The target is a Uma2 family endonuclease from Planctomycetota. The site is a helix bearing both nonpolar and charged side chains, together with the strands and loops beside it.

Target sequence: MSAVVMTKSGLLTAEEFFLRDDFDSQTELVKGEVIQMPPADSYHGTICVNIAVLLKQHAKQHDSGHVFSNDGTIITERGPDSVRGADVGYISYTKIPKGQYPRGPLSIPPDLIVEVRSPTDRWVKIQRKVVEYIDAGVTVVCVVDPTTETARIYRNDRDEEQLKNGDLVRFDDILPGFSVPLKQLFE

Starting design, an 89-residue minibinder: GVRRVEAEIAPDATLSNEIMNELIDVLDAGEDAEPDDDLEPDSTLENEGVIVQRAHRPGRLPVVIMTEPEDMTLYDALKGAYRALKAAE

The binder lays two helices against the target's V124 to D135 stretch and also reaches target K31, E77, R122, Y154 and N156. Nothing here is measured: all structures and effects on binding are computed. Each variant is made from the incumbent, the best design so far, and compared with it. Replacements always refer to the binder.

## Variant 1: the second helix

What does L74R + Y75Q + Y82S do? Binder L74 rests on target V124, and Y75 on target Q127, V130, V131 and Y154. Binder Y82 hydrogen-bonds to target E77 and lies against R128, V131 and D135.

Predicted binding is far weaker, and the binder cannot be placed reliably. Trading large packing groups for polar ones probably strips the interface of its core, though the blame cannot be divided here.

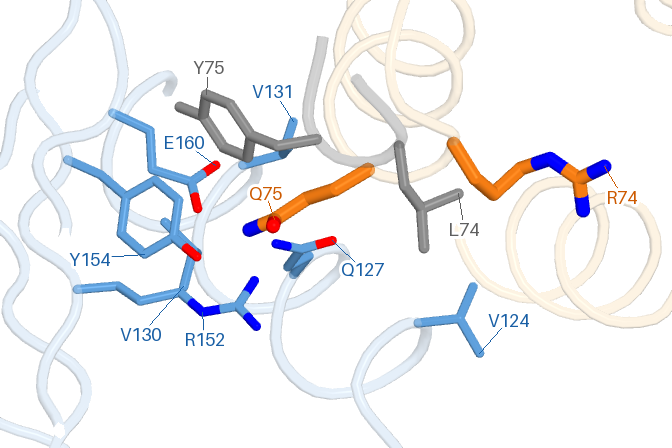
Y75Q and L74R overlaid on the earlier pose, with old side chains gray, new ones orange, and target residues including V124, V131 and Y154 blue. Only one of the repeated predictions is pictured each time, with dashes for its possible hydrogen bonds; the text follows the consensus of the predictions, so the two can differ.

## Variant 2: glutamine at 75

What about Y75Q alone, replacing the ring that meets target Q127, V130, V131 and Y154?

This too is predicted to destabilize the complex greatly, and no dependable pose emerges. Glutamine can form hydrogen bonds, but it likely lacks the broad nonpolar face this patch needs.

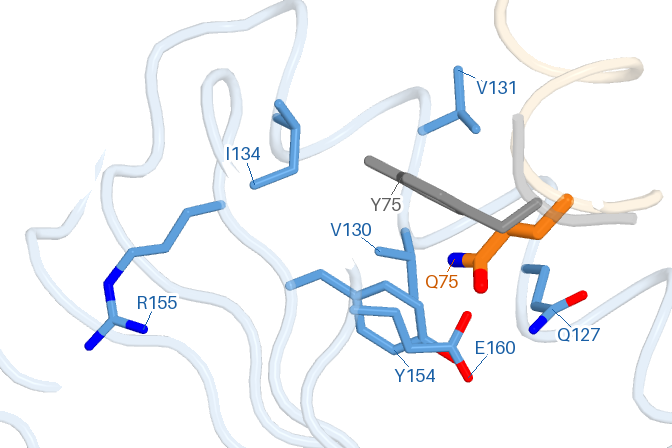
Y75Q overlaid on the earlier pose, near target Q127, V130, V131 and Y154.

## Variant 3: nonpolar exchanges

How does L15F + L27M + Y75W fare? Binder L15 touches target P80, L27 touches target V124, and Y75 covers the patch around target V130.

Predicted binding is much weaker. F15 adds target K8 and L11, M27 only grazes V124, and W75 keeps V130, V131 and Y154 but loses Q127. Binder K86 loses its salt bridge to target D135, while binder E48 approaches the like-charged target D157. The added bulk may shift the binder unfavorably, but no single replacement is isolated.

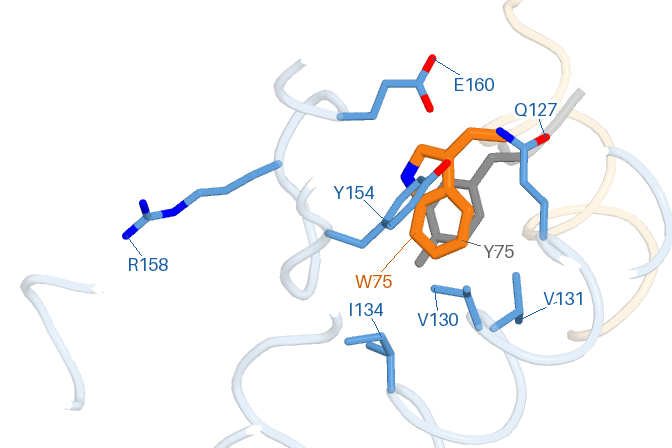
Y75W beside target V130, V131, I134 and Y154.

## Variant 4: positions 20, 83 and 89

What follows from M20Y + R83P + E89Q? Binder M20 brushes target R128. Binder R83 forms a salt bridge with target D135 and a hydrogen bond with N156, and binder E89 pairs with target K31.

The set is predicted to destabilize the complex severely, leaving its arrangement uncertain. Both salt bridges lose a charged partner, and proline tends to break helices, so several causes are plausible.

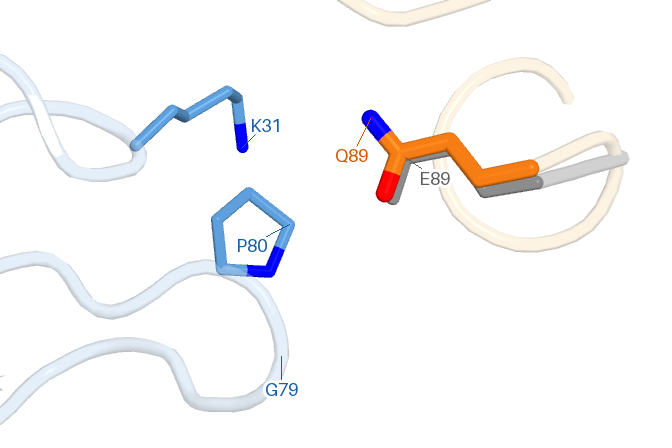
E89Q near target K31, G79 and P80.

## Variant 5: arginine at 82

What happens with Y82R, where the tyrosine hydrogen-bonds to target E77 and contacts R128, V131 and D135?

Predicted binding is weaker. R82 makes salt bridges to target E77 and D135 and still touches V131, and binder N21 gains a hydrogen bond to target R128. However, binder K86 and E89 lose their salt bridges, and binder L78 leaves target V124. The new charge pairs seem to come at the expense of existing ones, and of the ring's packing against R128.

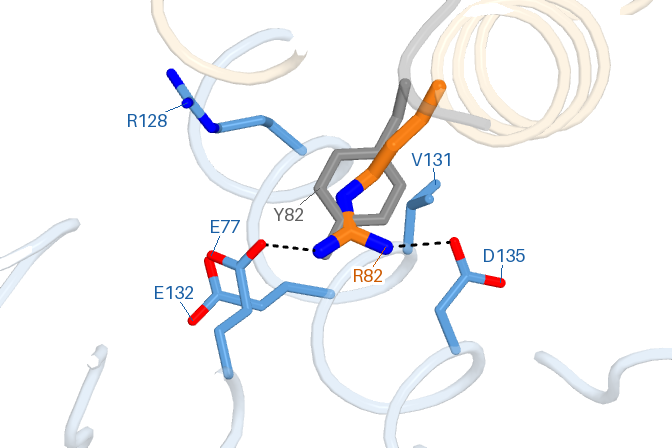
Y82R among target E77, R128, V131 and D135.

## Variant 6: moving charges

What is the effect of E18M + L27D + L74K? Binder E18 sits near the like-charged target E33, while both leucines contact target V124.

Much weaker predicted binding results, with no trustworthy placement. Burying charges against a valine is costly, which probably outweighs any relief from removing the repulsion.

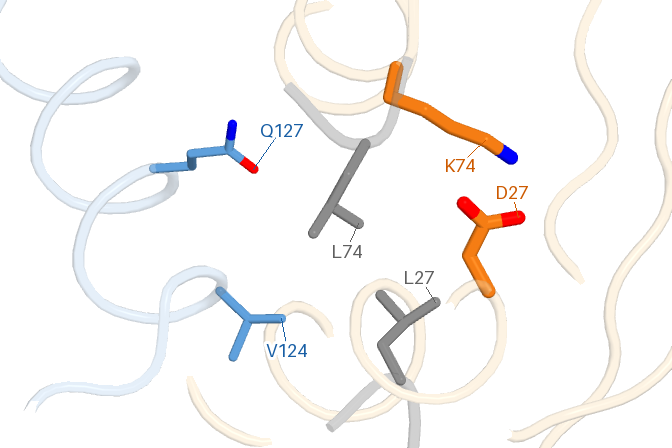
L74K and L27D near target V124 and Q127.

## Variant 7: serine at 14

Does T14S matter? This binder loop threonine has no lasting contact with the target.

Predicted binding is about the same, and the starting design remains the incumbent. Serine makes no regular contact either, so the lost methyl group appears dispensable.

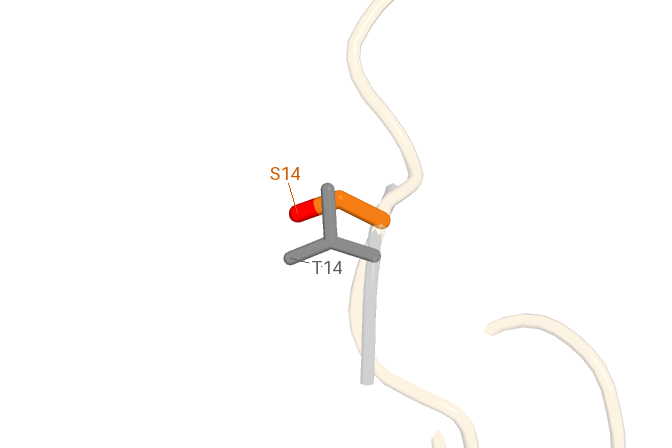
T14S, with no target residue close enough to draw.

## Variant 8: phenylalanine at 75

What does Y75F do, taking the hydroxyl off the ring that meets target Q127, V130, V131 and Y154?

Predicted binding is stronger, and Y75F is carried forward in the new incumbent. F75 keeps V130, V131 and Y154 and gives up Q127. The patch seems to prefer a plain ring of this size: tyrosine's hydroxyl may be costly to bury, glutamine too polar, and tryptophan, tried only with other replacements, perhaps too large.

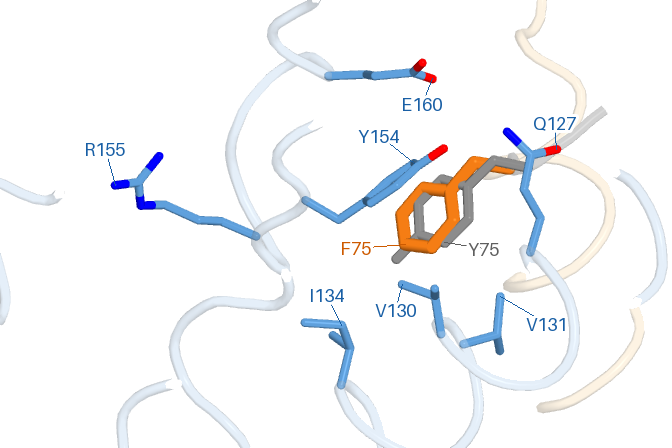
Y75F beside target Q127, V130, V131 and Y154.

## Variant 9: threonine at 79

How does K79T compare? The lysine, on the binder's second helix, lies against target V131 and hydrogen-bonds to the backbone of target N156.

This one replacement is predicted to destabilize the complex sharply, and no reliable pose is found. Threonine is probably too short to cover the valine and reach the backbone beyond, and its branched side chain suits helices less well.

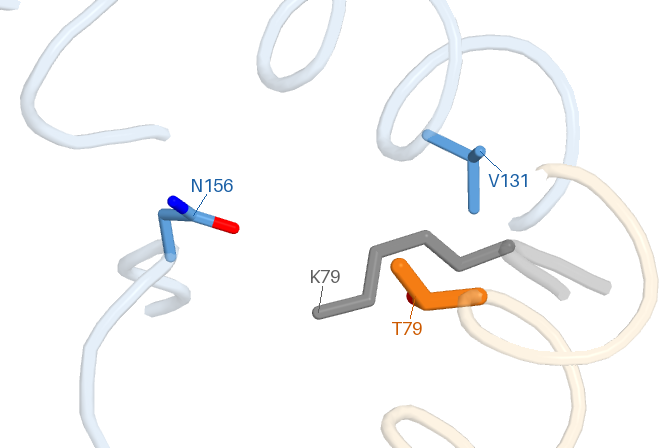
K79T near target V131 and N156.

## Variant 10: positions 17, 27 and 82

What comes of N17T + L27F + Y82E? Binder N17 touches target V30 and K31, L27 touches target V124, and Y82 spans target E77, R128, V131 and D135.

Predicted binding is far weaker, and the binder's position becomes uncertain. A glutamate between the acidic E77 and D135 is a likely source of repulsion, although the other replacements may contribute.

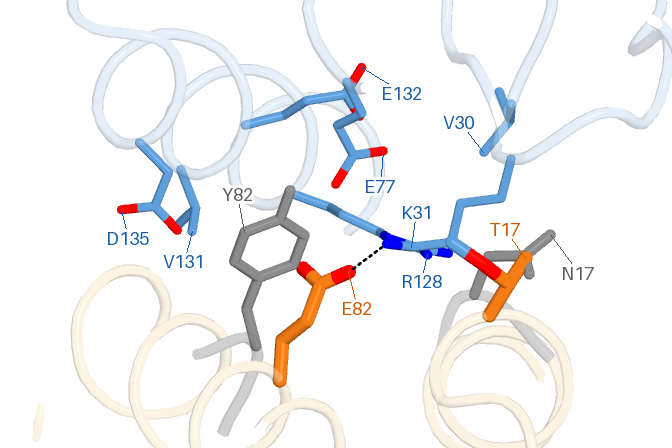
Y82E and N17T with target V30, K31, E77, R128 and D135.

## Variant 11: alanine at 26

What does V26A change? This valine belongs to the binder's first helix but does not consistently touch the target.

Predicted binding is essentially unchanged, so the incumbent stays. A26 also lacks a steady partner. Binder L15 loses target P80 and binder N17 loses target V30, suggesting that those contacts contribute little.

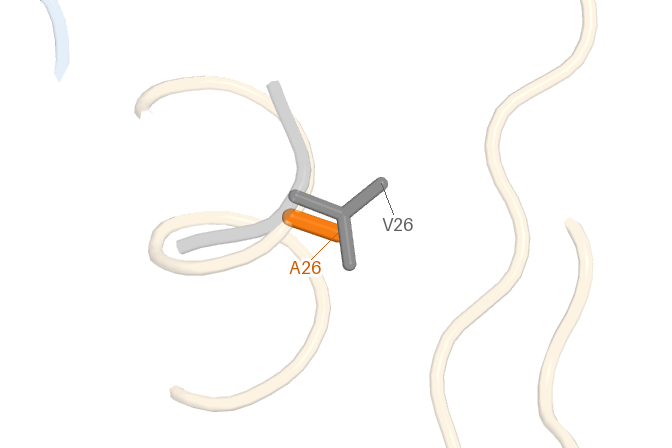
V26A, with no target residue within drawing range.

## Variant 12: proline at 10

How does the complex respond to A10P, at a binder loop position with no persistent target contact?

It is predicted to be about as stable as before, and the replacement is not kept. P10 likewise stays off the target, and this loop apparently accommodates proline's restricted backbone.

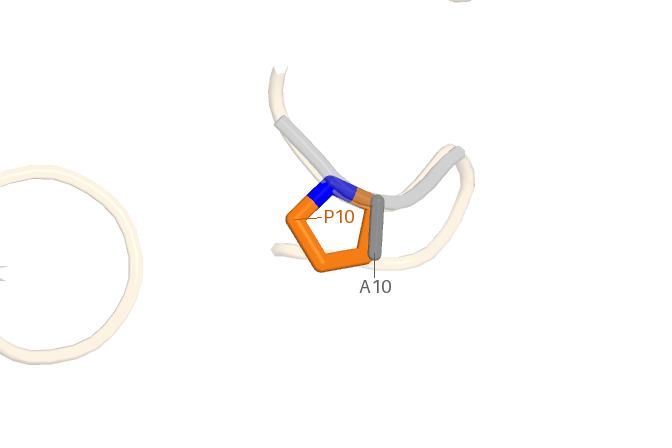
A10P, with no target residue near enough to show.

## Variant 13: charges at 6, 17 and 82

What results from E6R + N17D + Y82R? Binder E6 lies in a strand with no steady target partner, N17 meets target V30 and K31, and Y82 reaches from target E77 to D135.

The combination is predicted to destabilize the complex. R6 stays out of contact, D17 pairs with target R128, and R82 pairs with target E77 and D135. Binder D28 gains a salt bridge to target K125, but binder K86 again loses D135. As with Y82R alone, extra charge pairs apparently fail to make up for the tyrosine.

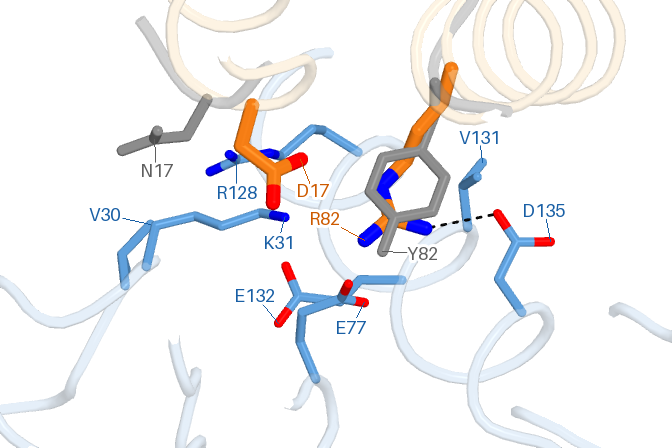
Y82R and N17D with target K31, E77, R128 and D135.

## Variant 14: positions 22, 24 and 68

How does E22A + I24V + E68F fare? Binder I24 sits against target V124, K125 and R128. Neither E22, in the first helix, nor E68, in a strand, regularly meets the target.

The set is predicted to stabilize the complex, and all three replacements join the incumbent. V24 keeps the same partners, while A22 and F68 make no steady contact. Binder L15, N17 and L27 lose target P80, V30 and V124, respectively. The contacts do not explain the gain, and no one replacement can be credited.

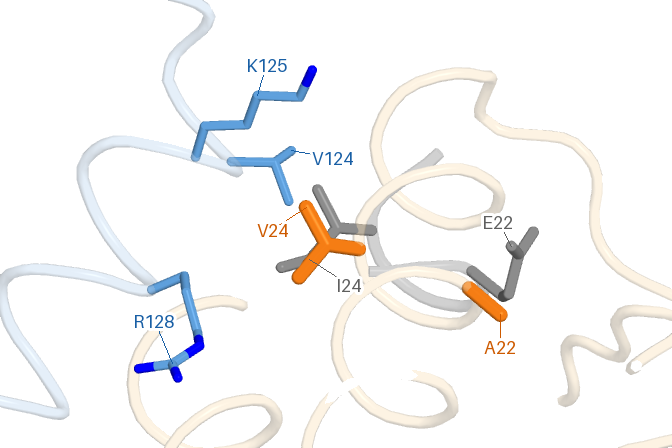
I24V and E22A with target V124, K125 and R128.

## Variant 15: alanine at 18

What does E18A do? This binder glutamate lies near target E33 in the starting design but has no consistent contact in the incumbent.

Predicted binding hardly moves, and the incumbent stands. Alanine makes no lasting contact either, so there is probably little repulsion left to remove.

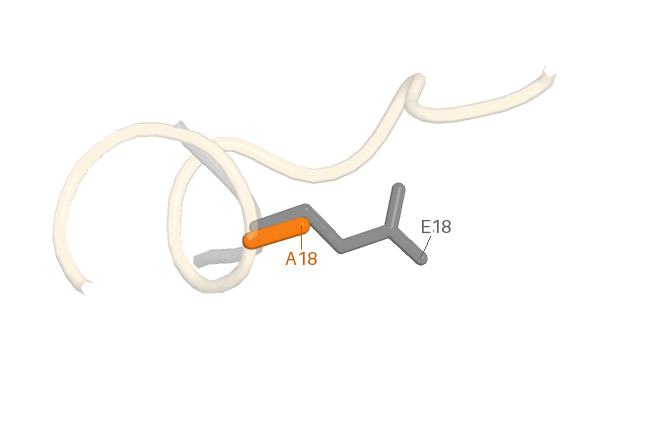
E18A, with no target residue close enough to appear.

## Variant 16: positions 20, 74 and 78

What happens with M20Y + L74R + L78V? Binder M20 lightly touches target R128, L74 rests on target V124, and L78 on target Q127.

Predicted binding is much weaker. Y20 lies against target R128, R74 against W123 and V124, and V78 against V124, Q127 and R128. New salt bridges appear elsewhere, but binder V24 loses target R128 and binder Y82 loses target D135. A charge beside V124 may be costly, as every variant with a charged residue at 74 fares badly, though none tests it alone.

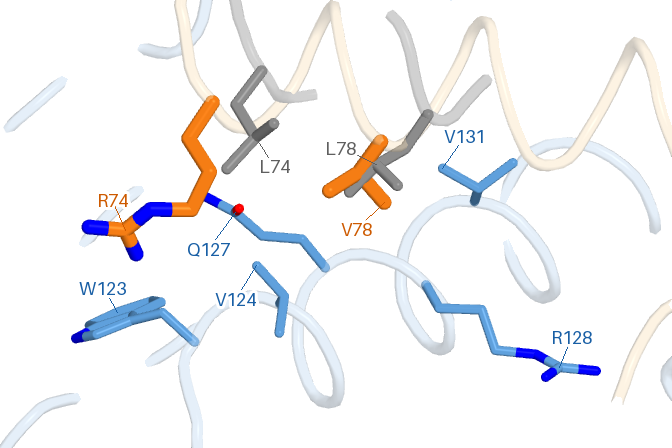
L78V and L74R near target W123, V124, Q127 and R128.

## What the target wants

The best design carries E22A + I24V + E68F + Y75F. Its predicted binding is far stronger than the starting design's, and its interface is modelled with confidence.

Final sequence: GVRRVEAEIAPDATLSNEIMNALVDVLDAGEDAEPDDDLEPDSTLENEGVIVQRAHRPGRLPVVIMTFPEDMTLFDALKGAYRALKAAE

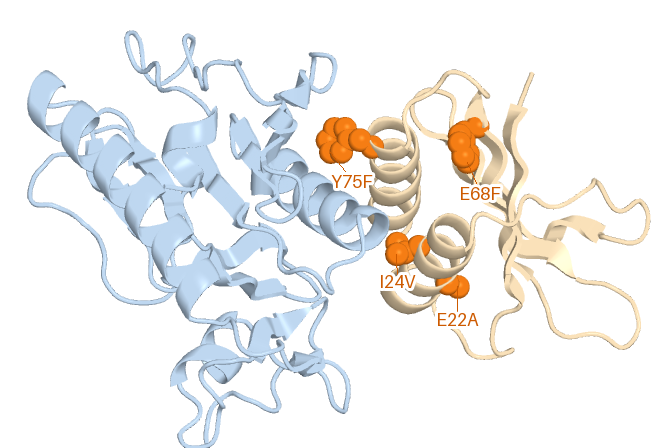
The whole final complex, with the target pale blue, the binder pale orange, and side chains that differ from the start as orange spheres.

The predictions favor an interface carried by the binder's second helix. Single replacements give the clearest evidence: phenylalanine at 75 against target V130, V131 and Y154, a long lysine at 79 reaching across V131 to N156, and tyrosine at 82, combining packing with a hydrogen bond to target E77.

Around target V124 they favor modest nonpolar side chains, such as binder V24 and L74, though this rests on combined replacements. Binder L78 covers target Q127. At the rim, the best design retains complementary charges: binder D28 with target R122, R83 and K86 with target D135, and E89 with target K31.

The predictions argue against glutamine at 75, threonine at 79 and giving up the ring at 82, and less directly against charges beside target V124 or proline in the second helix. Added salt bridges and contacts do not by themselves strengthen predicted binding, so any addition should be weighed against the packing it displaces.